Interviewer: An exposed phenylalanine on a strand marks this site on mouse ubiquitin-conjugating enzyme E2 C.

The target sequence is: ASQNRDPAAASVAAVRKGAEPCGGAARGPVGKRLQQELMILMTSGDKGISAFPESDNLFKWVGTIHGAAGTVYEDLRYKLSLEFPSGYPYNAPTVKFLTPCYHPNVDTQGNICLDILKDKWSALYDVRTILLSIQSLLGEPNIDSPLNTHAAELWKNPTAFKKYLQETYSKQVSSQDP

The starting minibinder, 76 residues long, is: QSRANMTKREEDLEEKRAMLAHVYSFQRMFKRVLAEDEAEGGGDGEKEARETRKLIREFLLFMARYKREIRALEAQ

Predicted starting complex, target first:
């Protein structure tokens, strides 16, 4: 159950040879993959996205996405949680908005409707790809199958959408911890 | 305008300072990983240790860059 069972690498922390605080989970195959992905993010230079593991847990990260220039989300910032299952990278991570996000494909719980996070997931994708894809989704929503029907309807009027977005963002973000 | 720039500047500072704190937190973790890689020994242990040393060096470079960017923002 220890070495070949990927879920245990993150959740249980003990893989072999005495459960060192970080060595077992971080040194398993999922942990090594995530260390490589962290190196890629630190060296890639993508300015509108970033992510780091939360505290000393390599299997739960906090990401940040800046809304792309030229979209109604320009200058807005969003934090996301990423949780990596034991079957990563063959199973998709769970990705949710932590910062409230008014968007046709995001619900009030922060869940994201994006095909690469579910039925179109590929083991070739990584955290950088996920964050870039979500950043792109912000400016190009799928309004035909929304999680938030009010946002999908309002999207048809960009000026009204931007006004409502900025009002709710300011109210919601000012009432939360940084 | 200048008001918008000041708000954006403050948000950039907060974001960079938080990131720097995260990197400090993980520096300790990867130093322990390095010790375990070195203790494992053999060709595999040395290869892993070399990659972990590279990551720790990147943490140091990243921290130095962020500190410089923070100073630049503070000088505005």
């Amino acid at each position: 159950a220890s070495q070949n069972r990927d879920p245990a690498a993150a959740s249980v922390a003990a893989v072999r040879k005495g459960a060192e605080p970080c060595g077992g989970a971080a040194r398993g195959p999922v942990g090594k993959r995530l260390q490589q992905e962290l190196m890629i993010l630190m060296t890639s230079g993508d300015k509108g996205i970033s992510a780091f593991p939360e505290s000393d847990n390599l299997f739960k990260w906090v990401g940040t996405i800046h809304g792309a220039a030229g979209t109604v989300y320009e200058d807005l910032r969003y934090k996301l949680s990423l949780e990596f299952p034991s079957g990563y990278p063959y199973n998709a991570p769970t990705v949710k908005f932590l910062t409230p996000c008014y968007h046709p494909n995001v619900d009030t719980q922060g869940n994201i409707c994006l095909d690469i996070l579910k039925d179109k997931w590929s083991a070739l994708y990584d955290v950088r790809t996920i964050l870039l894809s979500i950043q792109s989704l912000l400016g190009e929503p799928n309004i035909d199958s929304p999680l938030n029907t009010h946002a999908a309807e309002l999207w048809k009027n960009p000026t009204a959408f931007k006004k409502y977005l900025q009002e709710t963002y300011s109210k919601q973000v000012s009432s939360q911890d940084p | 305008q200048s008001r918008a720039n000041m708000t954006k500047r403050e948000e950039d500072l907060e974001e960079k300072r938080a990131m720097l704190a995260h990197v400090y937190s993980f520096q300790r973790m990867f130093k322990r990983v390095l010790a375990e890689d070195e203790a494992e020994g053999g060709g595999d242990g040395e290869k892993e240790a070399r990659e972990t040393r590279k990551l720790i060096r990147e943490f140091l470079l990243f921290m130095a860059r962020y500190k410089r960017e923070i100073r630049a923002l503070e000088a505005q």

What kind of evidence are we discussing?

Designer: Every structure and every shift in binding here is computed, and none is measured.

Interviewer: What does Met29Ile do in the binder's first helix?

Designer: It scores below the start. Met29 rests against the target's Asp56, but the variant cannot be placed reliably, so its contacts offer no explanation.

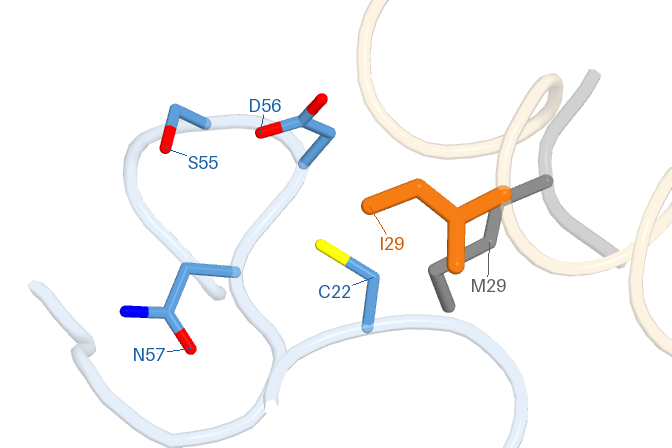
Met29Ile near target Ser55 and Asp56, with the old side chain gray, the new one orange and target residues blue. These views use one predicted model apiece and draw its polar contacts as dashes; the description keeps to bonds found in a majority of the models.

Interviewer: And Lys8Ile + Phe30Lys, in the same helix?

Designer: That also falls below the start. Lys8 sits near the target's like-charged Arg77, and Phe30 against its Gln35. Charging a packing position may be costly, but there is no dependable model, and neither substitution is isolated.

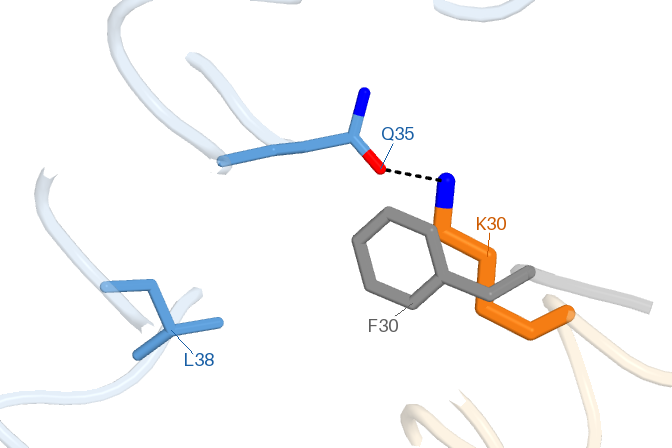
Phe30Lys beside target Gln35 and Leu38.

Interviewer: What about Met19Asp, midway along that helix?

Designer: It scores above the start and becomes the running best. Both side chains touch the target's Phe52, that exposed phenylalanine. The benefit may arise elsewhere: binder Met29 reaches target Leu58, while binder Glu36 and Asp37 gain salt bridges to target Arg27 and Lys32, respectively.

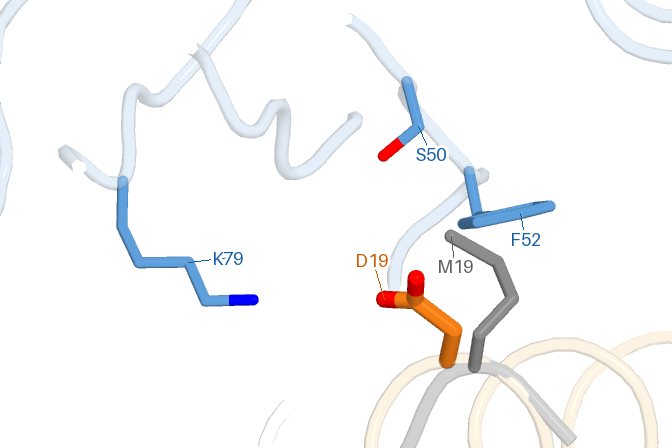
Met19Asp beside target Ser50, Phe52 and Lys79.

Interviewer: How does Glu15Tyr + Phe30Ser fare?

Designer: Far below the running best. Tyr15 leans on the target's Thr64 and Arg77, giving up glutamate's hydrogen bond to His66 and salt bridge to Arg77. The small serine loses the ring's contacts with target Gln35, Leu38 and Leu58. Either loss could matter.

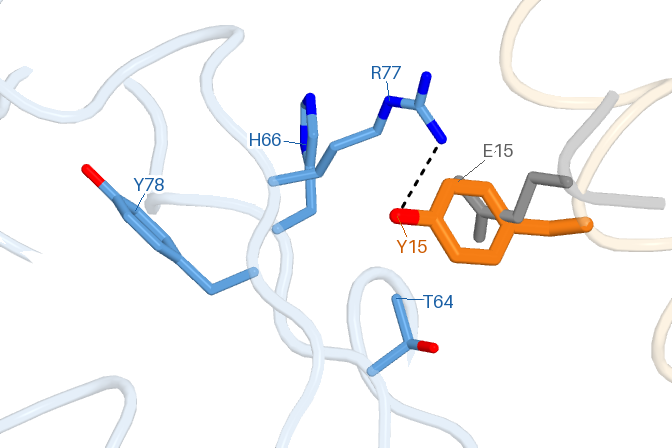
Glu15Tyr among target Thr64, His66 and Arg77.

Interviewer: And Asp37Ala, late in the first helix?

Designer: It scores above the running best and is kept. Alanine surrenders salt bridges to target Arg27 and Lys32, but Glu48, on the binder's second helix, gains one to Arg27. Perhaps thinning a cluster of acids lets another pair more favorably.

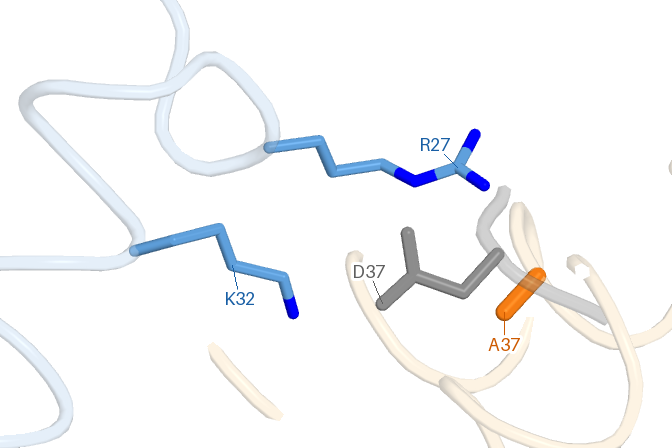
Asp37Ala near target Arg27 and Lys32.

Interviewer: What happens with Phe30Leu?

Designer: The design scores about level, so Phe30 stays. Leucine holds the target's Gln35 without reaching its Leu38 or Leu58, suggesting the ring is dispensable.

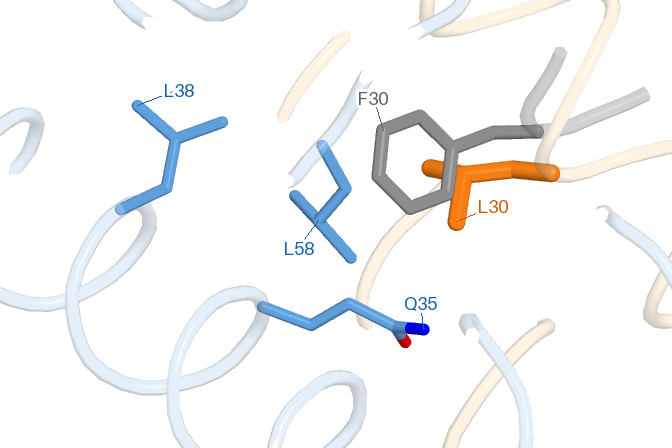
Phe30Leu with target Gln35, Leu38 and Leu58.

Interviewer: And Phe62Val, on the second helix?

Designer: That comes in below the running best. Phenylalanine spans the target's Met42 and Phe52, whereas the shorter valine reaches only Met42. The binder also shifts, possibly for lack of that support.

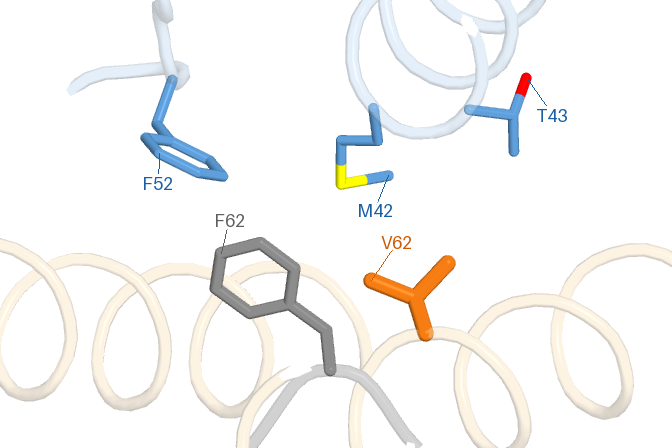
Phe62Val near target Met42 and Phe52.

Interviewer: Where does Glu11Leu + Asp19Asn land?

Designer: Above the running best, and both carry forward. Leu11 only grazes the target's Arg77, losing glutamate's salt bridge and backbone hydrogen bond, while Asn19 stays on target Phe52. A neutral amide may suit an aromatic neighbor better than a charge does, though this pair cannot establish that.

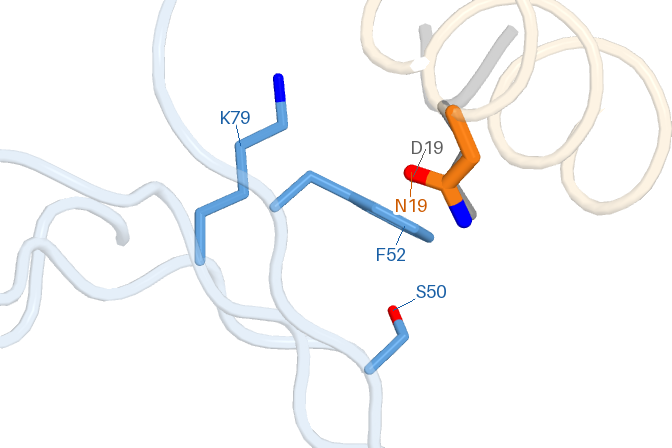
Asp19Asn beside target Ser50, Phe52 and Lys79.

Interviewer: What of Glu15Lys + Phe62Tyr?

Designer: It scores far below the running best, with no trustworthy placement. Lysine puts a positive charge where glutamate pairs with target Arg77, and tyrosine adds a hydroxyl near target Met42 and Phe52. Repulsion or crowding is plausible, but unconfirmed.

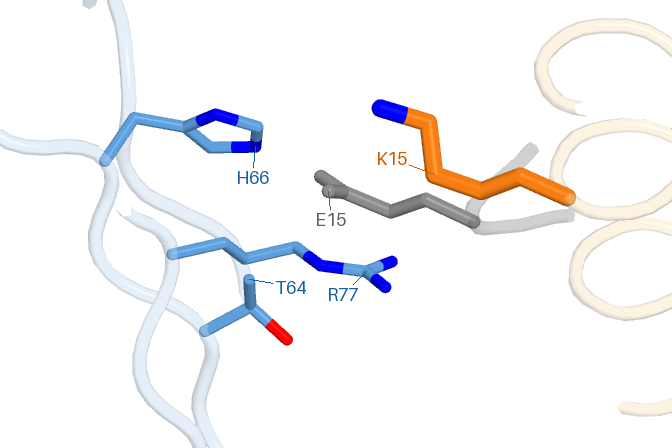
Glu15Lys near target His66 and Arg77.

Interviewer: And Phe59Asn, in the second helix?

Designer: Below the running best. Phe59 lies against the target's Leu38 and Met42, while asparagine merely brushes its Met39 and Met42. The binder shifts and its Phe62 leaves target Phe52, so the ring at 59 seems to steady this arrangement.

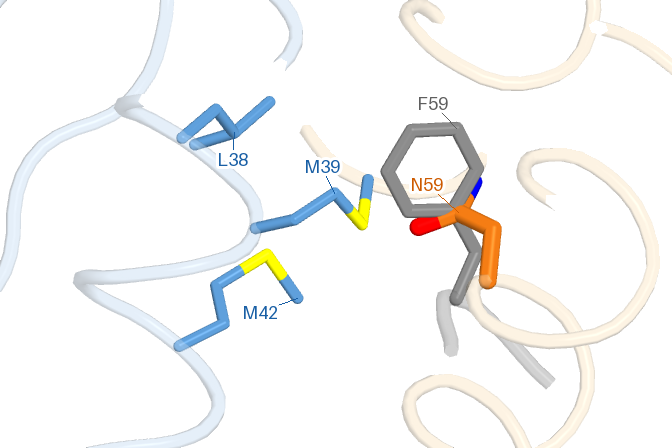
Phe59Asn among target Leu38, Met39 and Met42.

Interviewer: How about Arg3Met + Phe59Tyr?

Designer: The pair scores about even and is not kept. Binder position 3, in a loop, touches target Val173 either way. Tyrosine retains target Met42 but loses Leu38, which the binder's Leu55 picks up, perhaps compensating.

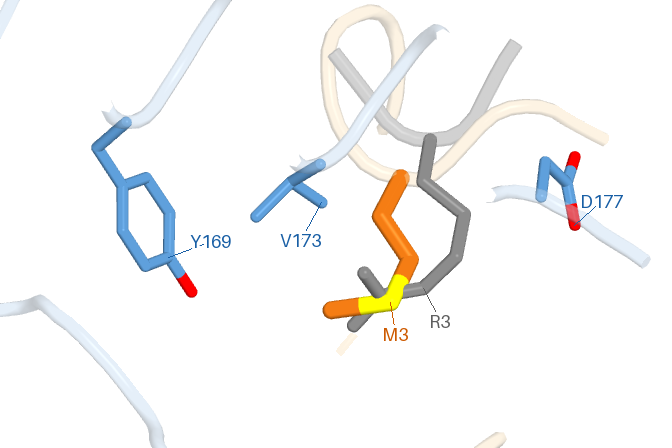
Arg3Met beside target Tyr169 and Val173.

Interviewer: What does Glu36Pro + Glu48Arg do?

Designer: It drops the design far below the running best. Both glutamates form salt bridges with target Arg27, and Glu48 also with target Lys32. Neither replacement holds a lasting contact, and the binder moves. Proline may distort the first helix, and arginine may be repelled by this basic patch.

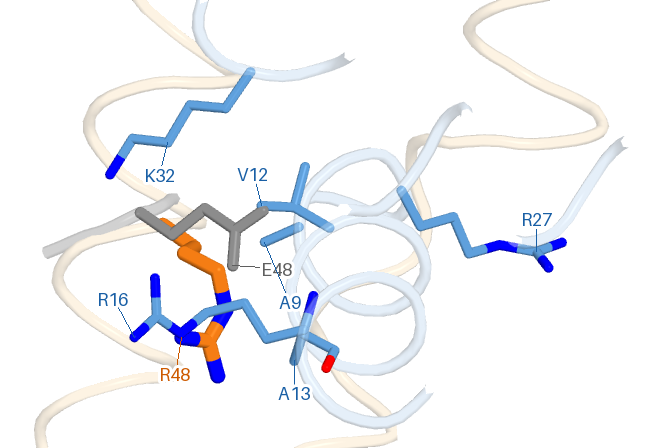
Glu48Arg near target Arg16, Arg27 and Lys32.

Interviewer: And Phe30Leu + Phe62Val together?

Designer: They score above the running best and are both adopted, although neither helps alone in the earlier background. Leu30 keeps only target Gln35, and Val62 only target Met42. Meanwhile binder Phe26 and Met29 gain contact with Gln35, and binder Phe59 with target Met39. Shrinking both rings may let their neighbors settle differently.

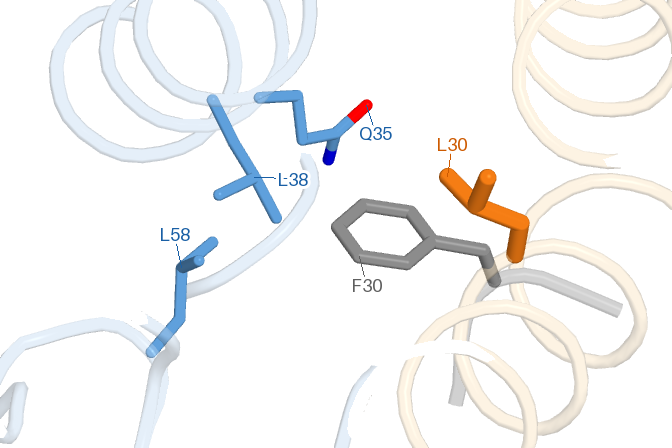
Phe30Leu beside target Gln35, Leu38 and Leu58.

Interviewer: What about Glu15Asp?

Designer: It scores below the running best. Aspartate preserves the salt bridge to the target's Arg77 but loses the hydrogen bond and packing with its His66. The charge is unchanged, so glutamate's extra reach probably matters.

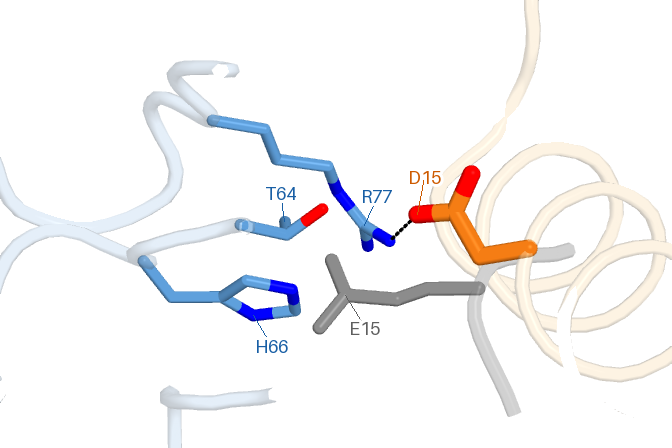
Glu15Asp with target Thr64, His66 and Arg77.

Interviewer: And Lys8Arg?

Designer: Roughly level, so lysine remains. Where lysine sits near the target's positive Arg77, arginine finds a salt bridge with its Asp75, to no evident advantage.

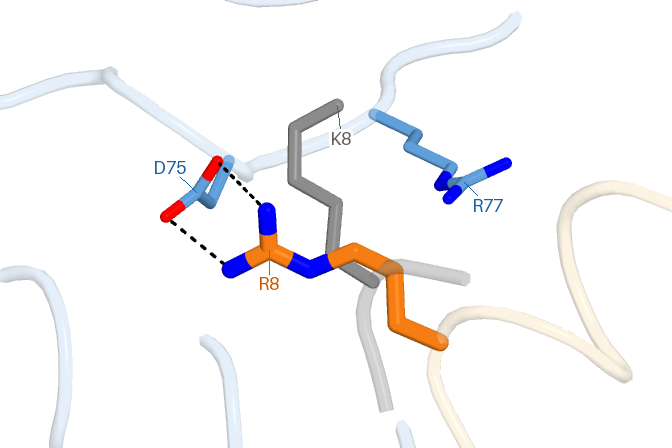
Lys8Arg near target Asp75 and Arg77.

Interviewer: How does Leu11Glu compare?

Designer: It scores about the same, and leucine stays. A salt bridge replaces packing against target Arg77. This indifference suggests Asn19 accounts for the earlier paired gain, though the background now differs.

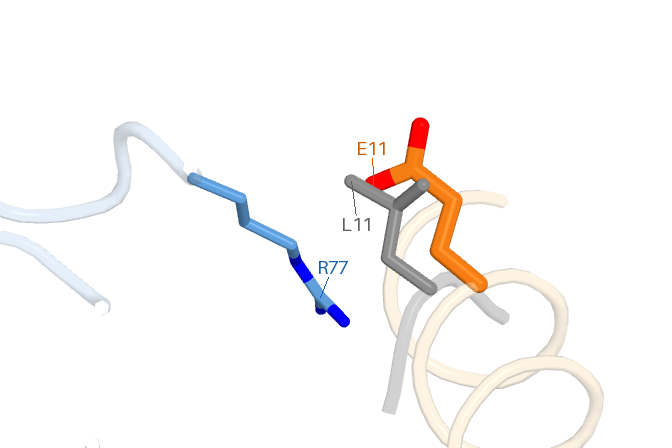
Leu11Glu beside target Arg77.

Interviewer: What happens with Ser25Arg + Phe59Asn?

Designer: This design scores above the running best and replaces it. On the first helix, Ser25 hardly reaches target Ser55, whereas arginine lies against it and hydrogen-bonds to the target backbone at Pro53 and Ser55. Asn59 keeps target Met39 but loses Leu38 and Met42, and binder Phe26 moves onto Met42. The new hydrogen bonds may outweigh the lost packing, but Arg25 is never tested alone.

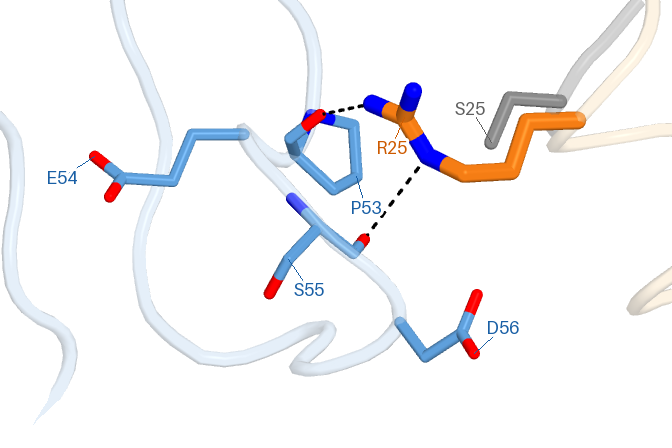
Ser25Arg alongside target Pro53, Glu54 and Ser55.

Interviewer: And Glu58Tyr, on the second helix?

Designer: It scores level with the running best and is not retained. Either side chain rests on target Met39, and the ring adds no apparent benefit.

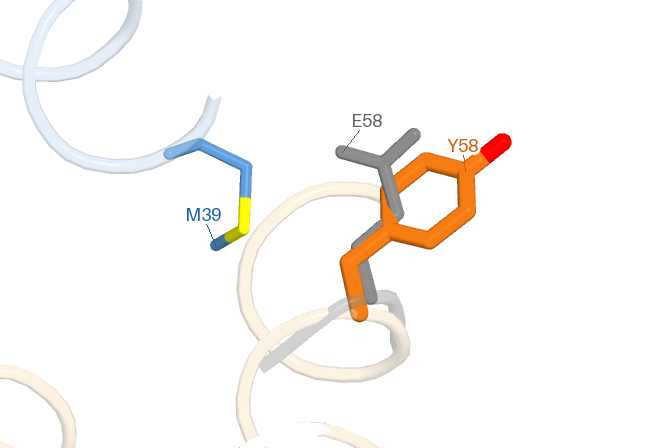
Glu58Tyr beside target Met39.

Interviewer: Which design is best overall?

Designer: The one carrying Glu11Leu + Met19Asn + Ser25Arg + Phe30Leu + Asp37Ala + Phe59Asn + Phe62Val. It scores far above the start, with a confidently predicted interface.

Its sequence is: QSRANMTKRELDLEEKRANLAHVYRFQRMLKRVLAEAEAEGGGDGEKEARETRKLIRENLLVMARYKREIRALEAQ

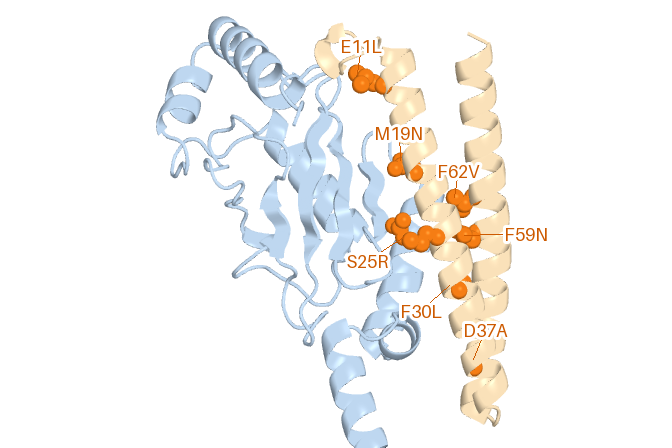
The final complex, with the target pale blue, the binder pale orange and side chains that differ from the start as orange spheres.

Interviewer: So what does this target want from a binder?

Designer: The predictions favor a packed center flanked by well-placed acids. On one side, binder Glu15 has the length and charge to engage both target His66 and Arg77. On the other, binder Glu36, Glu40 and Glu48 face the target's basic patch of Arg27 and Lys32, with alanine preferred to another acid at binder position 37.

Between them, the binder's hydrophobic Phe26, Met29 and Leu55 cover target Leu38, Met39, Met42 and Leu58. The favored design also sets a neutral Asn19 against target Phe52 and extends Arg25 to the target backbone. Some preferences depend on context: binder Leu30 and Val62 help as a pair, and Asn59 is favored only in the design that also brings Arg25. Binder positions 8, 11 and 58 tolerate the single substitutions tried.

The predictions argue against isoleucine at binder position 29 and against shortening Glu15. From paired substitutions only, they also disfavor lysine or tyrosine at 15, lysine or serine at 30, and proline at 36 combined with a positive charge at 48.